Student: The target is a MerR family transcriptional regulator from Rhodobacterales, possibly one domain of it: MTRSKAVIQVSEIVEPMSLIDLCRISGCSAEWILELIDEGILEPVDEDHPGARFDSSSITIIRRVQRLQGDLRINLPGIAVVLSLVDENARLKRRLHQFEDTLPVVIRMPANDR

The starting binder is a nanobody, numbered sequentially along its chain: QWQLVESGGGLVQAGGSLRLSCTASGFDFSIASMGWYRQTAGNEREWVAFIKGPTLTFYADSVKGRFTISRDNAKNTVYLQMNSLKPEDTAVYYCAARQRVGGSYAYYWGQGTPVTVSS

The two are predicted to dock like this:
């Protein structure tokens, strides 16, 4: 656990946030957040209420982007590719696990090698 | 050679309406993110509204419910419909475009159109 306690914890923000709220909470400029939206890194929550466009997952994504920028020193298009590949990898791992769960379980005595 | 040209500013009484227009040329308007900013004397430019694509819109809290941003890609034009105007809306209004250039973003500004709301 190495995160600063100076920012609002993600679990404390459950209601939709406006862009201005997100800027205040994250400490990021509106322009930078809009660049994340342009790259597809951040997706607004579809809302019936005007101006409430983000939820707590947006804060999580922003922190992840900031960490990647700091650790890898790559531009936003590069971060978008990294995030896409990480998400695809996680998806493939889940599908592999589902295949493993649907295979017949053959309990073999300890003499079997697997 | 991109250009953004604003029009529609002027003097209006409080409670009135204005429609600002911004016509763009020299870049691919259909994929550009467009916005409106405003600036009063002695202050930094303040974001007002933003539109990405045909329908994704965002507004500053001070104008939400009163202003509407829209675009017409056939005319390469973005609009700001300003209703229920207040004296605090008095400012120079700037059209802005954001477009990805290489691995970063370029921001383009119009010349500004002044709006004065009298009480």

Where do they meet?

Tutor: The site is largely helical. Target L19, I20, L34 and I37 form a hydrophobic patch, covered by binder W47, F50 and F58. Beside it, target E31, E35, D38 and E39 form an acidic stretch that mainly faces CDR3. All structures and binding outcomes here come from computation, not experiment. Each trial edits the best design so far, the parent.

Student: What does R98K do in CDR3?

Tutor: It is predicted to impair binding. Arginine forms a salt bridge with target D38, lies against L34 and hydrogen-bonds to its backbone. The lysine variant has no reliable pose, suggesting that positive charge alone is not enough here.

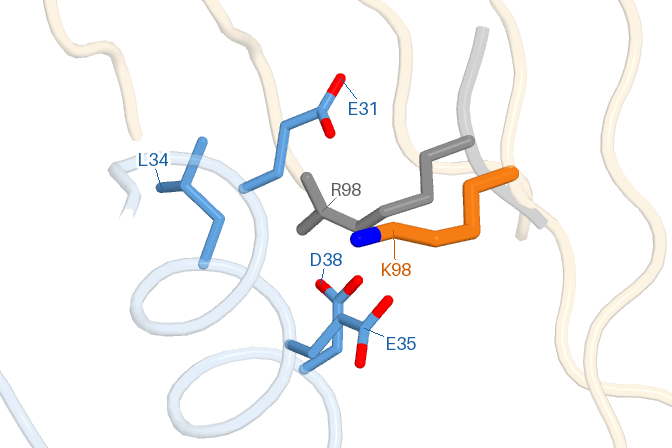
R98K beside target L34, E35 and D38, with the old side chain gray, the new one orange and target residues blue. These views use one predicted model apiece and draw its polar contacts as dashes; some don't hold up in repeat predictions, and the text doesn't count them.

Student: And F58V in CDR2?

Tutor: It is inferior by the score. The ring rests against target L19, L34, I37 and F54. Valine is probably too short to span that patch, though its placement is uncertain.

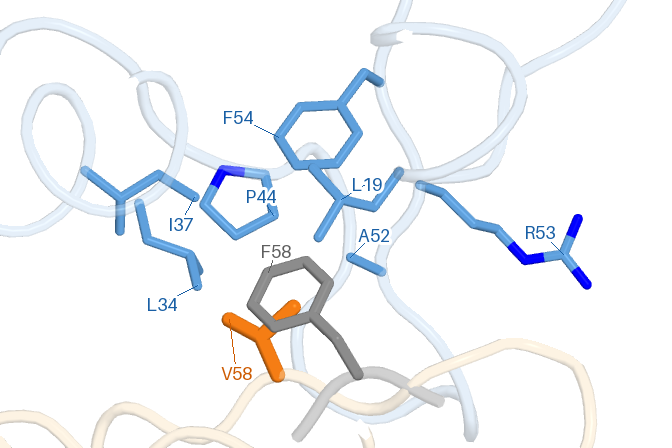
F58V with target L19, L34, I37 and F54.

Student: What about G103D with Y107F, both in CDR3?

Tutor: The pair is predicted to impair binding greatly. The glycine backbone hydrogen-bonds to target N75, while the tyrosine contacts E31 and hydrogen-bonds to E35. The variant cannot be placed reliably. Adding a carboxylate near an acidic surface or removing the hydroxyl could each be responsible.

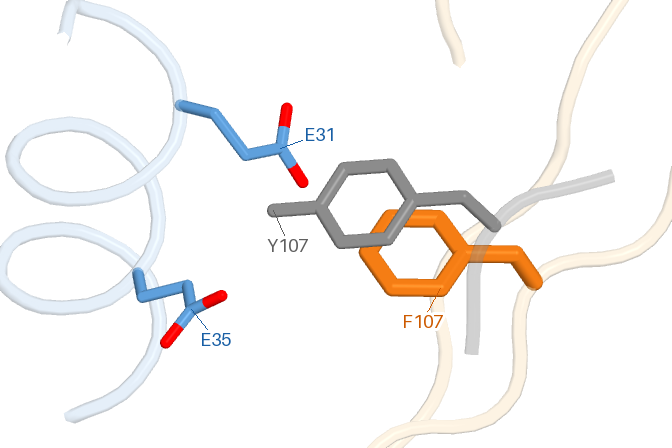
Y107F with target E31 and E35.

Student: How does R98L fare?

Tutor: It is superior by the score and becomes the parent. Leucine gives up arginine's salt bridge and hydrogen bond and lies against target E35 and D38. Binder Y105 gains a hydrogen bond to target D38 and contact with L76, while binder W47 replaces F58 against target L34. Fit seems to matter more than charge at this position.

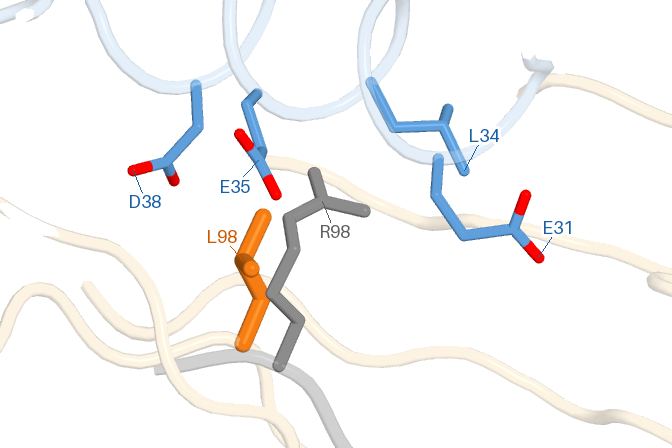
R98L with target E31, L34, E35 and D38.

Student: What happens with Y59F in CDR2 plus L98D?

Tutor: The result is far inferior by the score. In the parent, the tyrosine meets target P50 and G51, and the leucine meets E35 and D38. The variant has no dependable pose. Aspartate could be repelled by those acids, but this trial does not separate the edits.

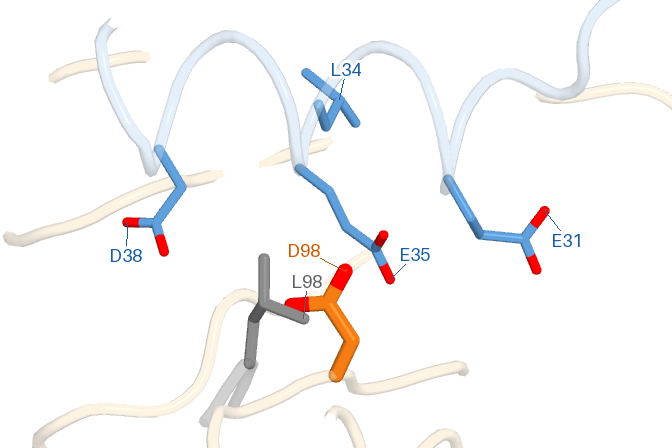
L98D with target E31, L34, E35 and D38.

Student: And L56Q in CDR2?

Tutor: It is predicted to impair binding sharply. Leucine sits against target P44 in a loop. A polar amide plausibly suits the proline ring less well, although the new contacts are uncertain.

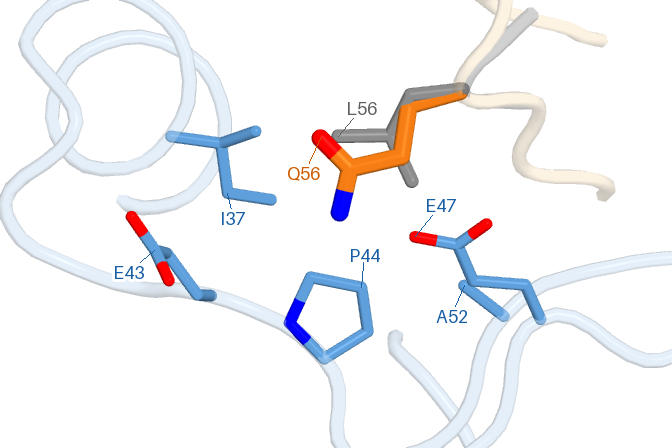
L56Q laid onto the parent's pose, near target P44, E47 and A52.

Student: What does Y107R do?

Tutor: It is inferior by the score. Arginine still touches target E31 but loses tyrosine's hydrogen bond to that residue's backbone. Binder Y105 also loses target L76. These losses may outweigh the gains, a salt bridge from binder K52 to target D38 and contact between binder W47 and target A30.

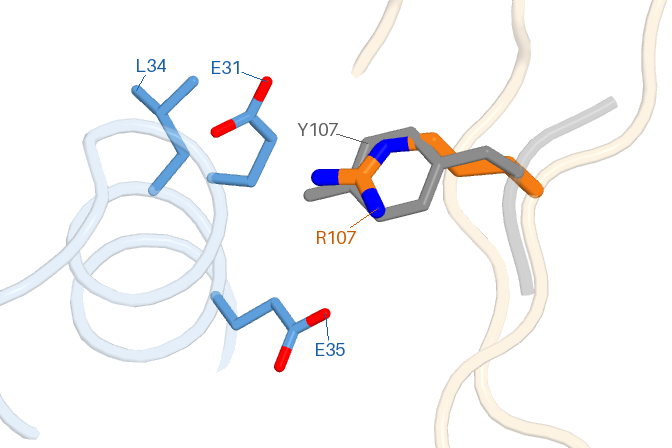
Y107R with target E31, L34 and E35.

Student: How about Y59L together with R100Y in CDR3?

Tutor: They are predicted to impair binding greatly. Binder Y59 lies against target P50 and G51, while binder R100 pairs with target E39 and touches P77. No trustworthy pose emerges for the variant. Tyrosine cannot replace that salt bridge, but losing the ring at 59 may also matter.

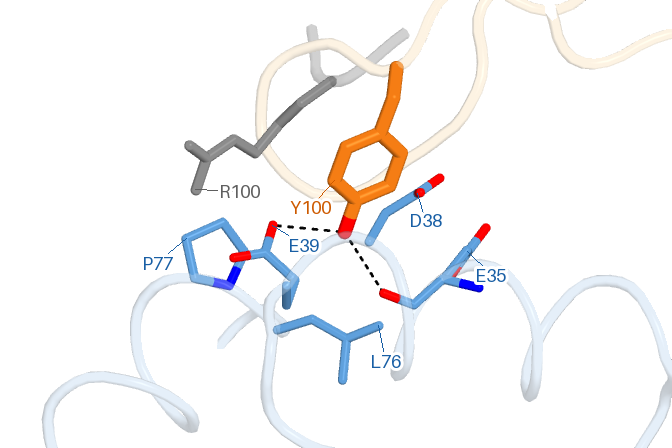
R100Y with target E35, E39 and P77.

Student: And S33T in CDR1?

Tutor: It is predicted to improve binding and joins R98L in the parent. Serine's hydrogen bond to target D38 disappears, and threonine only grazes L34, so its own contacts do not explain the gain. The benefit may be indirect: binder K52 gains a salt bridge to target D38, binder F58 regains target L34, and binder W47 shifts from target L34 to A30. Meanwhile binder L98 and Y105 lose contact with target D38 and L76, respectively.

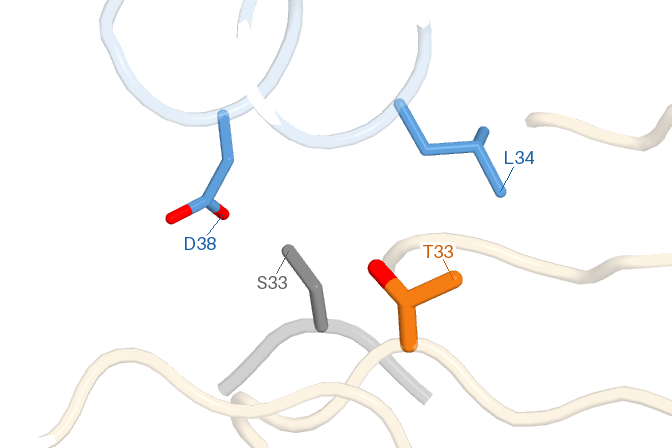
S33T with target L34 and D38.

Student: What does F58M give?

Tutor: A design far inferior by the score. The ring now touches target L19, L34, I37, A52 and F54, whereas the methionine variant has no settled pose. Together with valine, this suggests that the patch needs a broad, rigid shape as well as hydrophobicity.

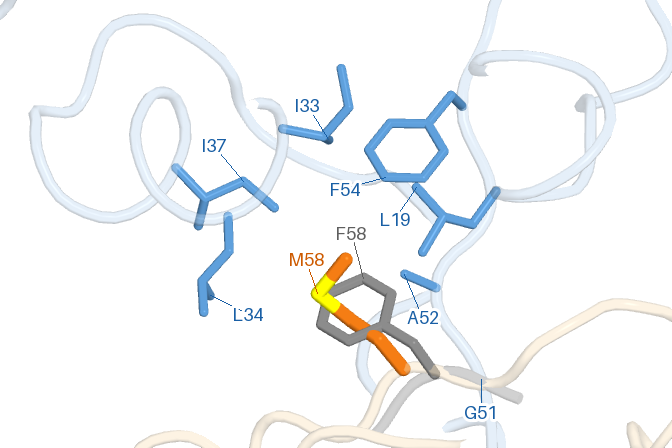
F58M with target L19, L34, I37, A52 and F54.

Student: And F58K?

Tutor: It is predicted to impair binding severely. Its placement is uncertain, but lysine would put a charge into the hydrophobic patch the ring covers, where shedding water is probably costly.

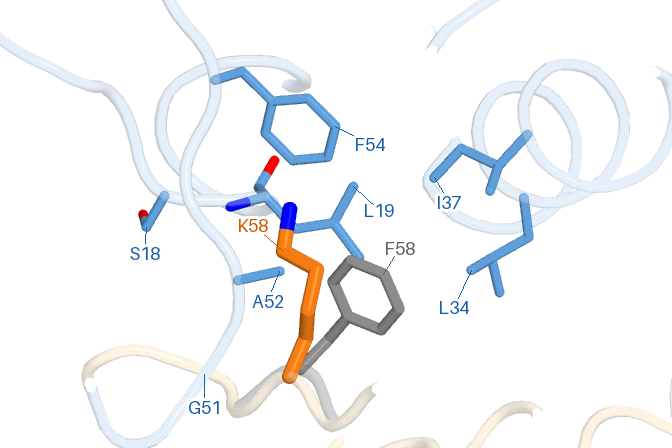
F58K laid onto the parent's pose, near target L19, L34, I37 and F54.

Student: How does F50E in CDR2 fare?

Tutor: It is far inferior by the score. Phenylalanine covers target L19 and L34, and the variant cannot be positioned with confidence. Glutamate likely sacrifices that packing and finds no partner for its charge among the leucines.

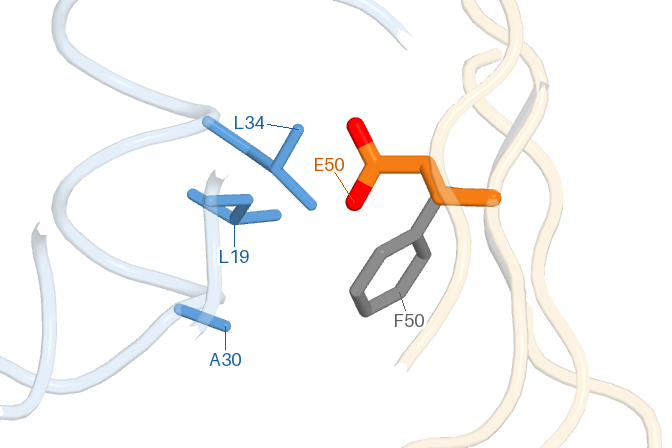
F50E laid onto the parent's pose, near target L19, A30 and L34.

Student: What about T57L, also in CDR2?

Tutor: It is predicted to impair binding. The backbone hydrogen bond with target A52 survives, but leucine has no hydroxyl to bond with the backbone of G51. Binder Y59 also loses packing against target G51, as does binder R100 against target E39. Threonine may help hold CDR2 against the target loop.

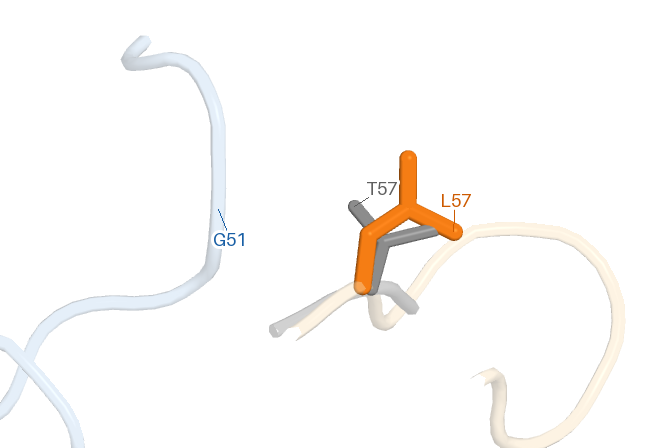
T57L with target G51.

Student: And Y59F combined with Y107T?

Tutor: The pair is superior by the score, and both edits enter the parent. Phenylalanine keeps target G51 but loses P50, and threonine only brushes E31, where tyrosine rests in the previous parent. Binder R100 loses packing against target E39. These thinner contacts do not explain the gain, and neither edit can take the credit alone.

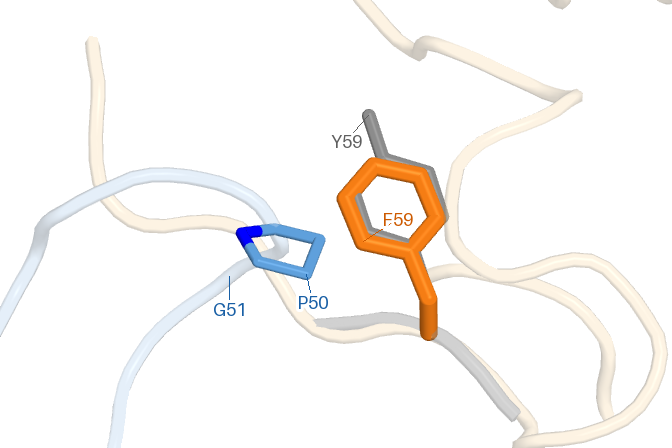
Y59F with target P50 and G51.

Student: What does F50L do?

Tutor: It is predicted to impair binding greatly. The ring presses against target L19 and L34, but leucine scarcely reaches them or A30. Binder R100 also loses its salt bridge to target E35 and its contact with P77. A smaller hydrophobic side chain apparently underfills this space.

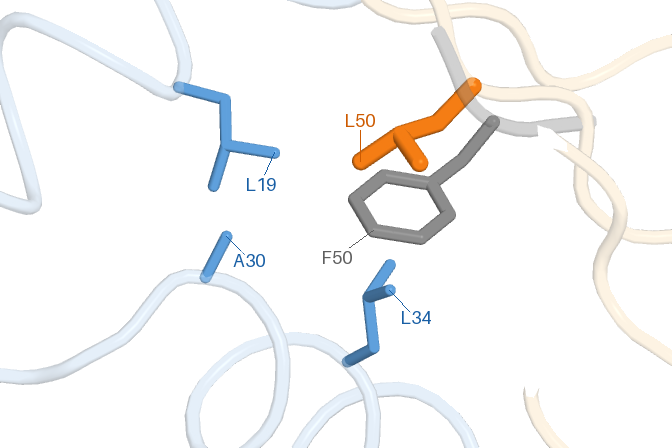
F50L with target L19, A30 and L34.

Student: How about L56R with R100L?

Tutor: That variant is far inferior by the score. Binder L56 contacts target P44, E47 and A52, while binder R100 forms salt bridges with target E35 and E39 and touches P77. The new pose is unreliable. Either disturbed loop packing or lost charge pairing could account for the drop.

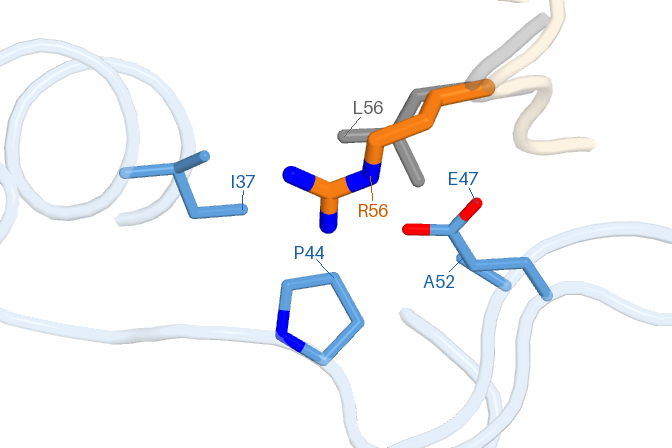
L56R laid onto the parent's pose, near target P44, E47 and A52.

Student: And Y105K in CDR3?

Tutor: It is predicted to impair binding severely. Tyrosine lies across target L34, E35 and D38 and hydrogen-bonds to D38. Lysine keeps only the E35 contact, so a complementary charge seems a poor substitute for the ring and hydroxyl.

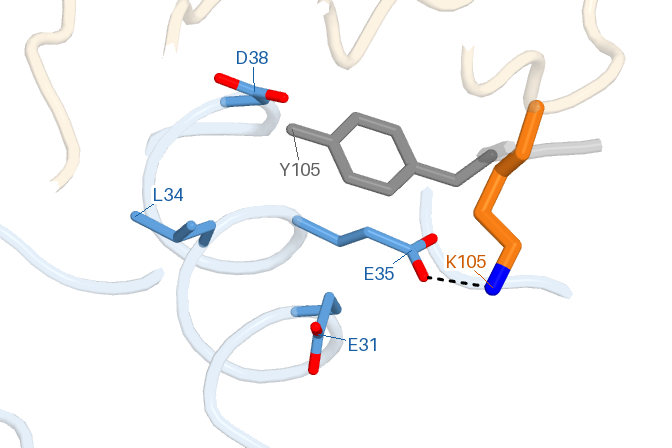
Y105K with target L34, E35 and D38.

Student: Which design is best overall?

Tutor: The one carrying S33T, Y59F, R98L and Y107T. It is far superior to the start by the score, and its interface is predicted with moderate confidence. Its sequence is: QWQLVESGGGLVQAGGSLRLSCTASGFDFSIATMGWYRQTAGNEREWVAFIKGPTLTFFADSVKGRFTISRDNAKNTVYLQMNSLKPEDTAVYYCAALQRVGGSYATYWGQGTPVTVSS

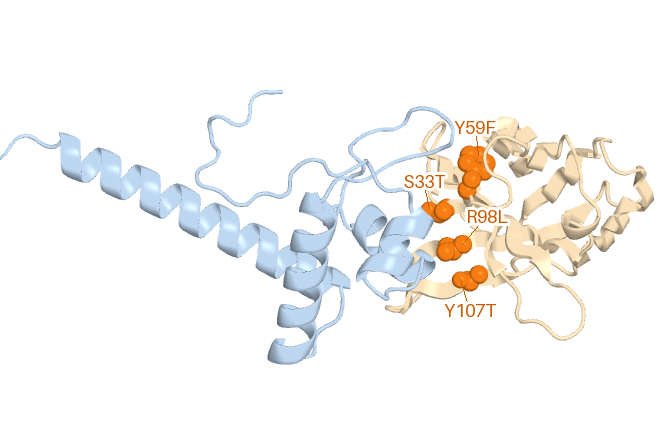
The final complex, with the target pale blue, the binder pale orange and side chains that differ from the start as orange spheres.

Student: What does this target want from a binder?

Tutor: The predictions favor phenylalanine at binder positions 50 and 58, covering the patch around target L19 and L34 alongside framework W47. Against the target's loop, they favor leucine at 56 for packing and threonine at 57 for hydrogen bonding.

Along the acidic stretch, they favor tyrosine at binder position 105, leucine at 98 and threonine at 33. Binder K52 and R100 supply salt bridges, though no trial isolates either. Binder F59 and T107 are supported only as a pair.

The predictions argue against smaller, flexible or charged replacements for the rings at 50 and 58, and against a polar side chain at 56. Acids at 98 and 103 look risky, on evidence from paired edits. Nor does an acidic surface reward positive charge everywhere: lysine at 98 or 105 and arginine at 107 are each predicted to impair binding.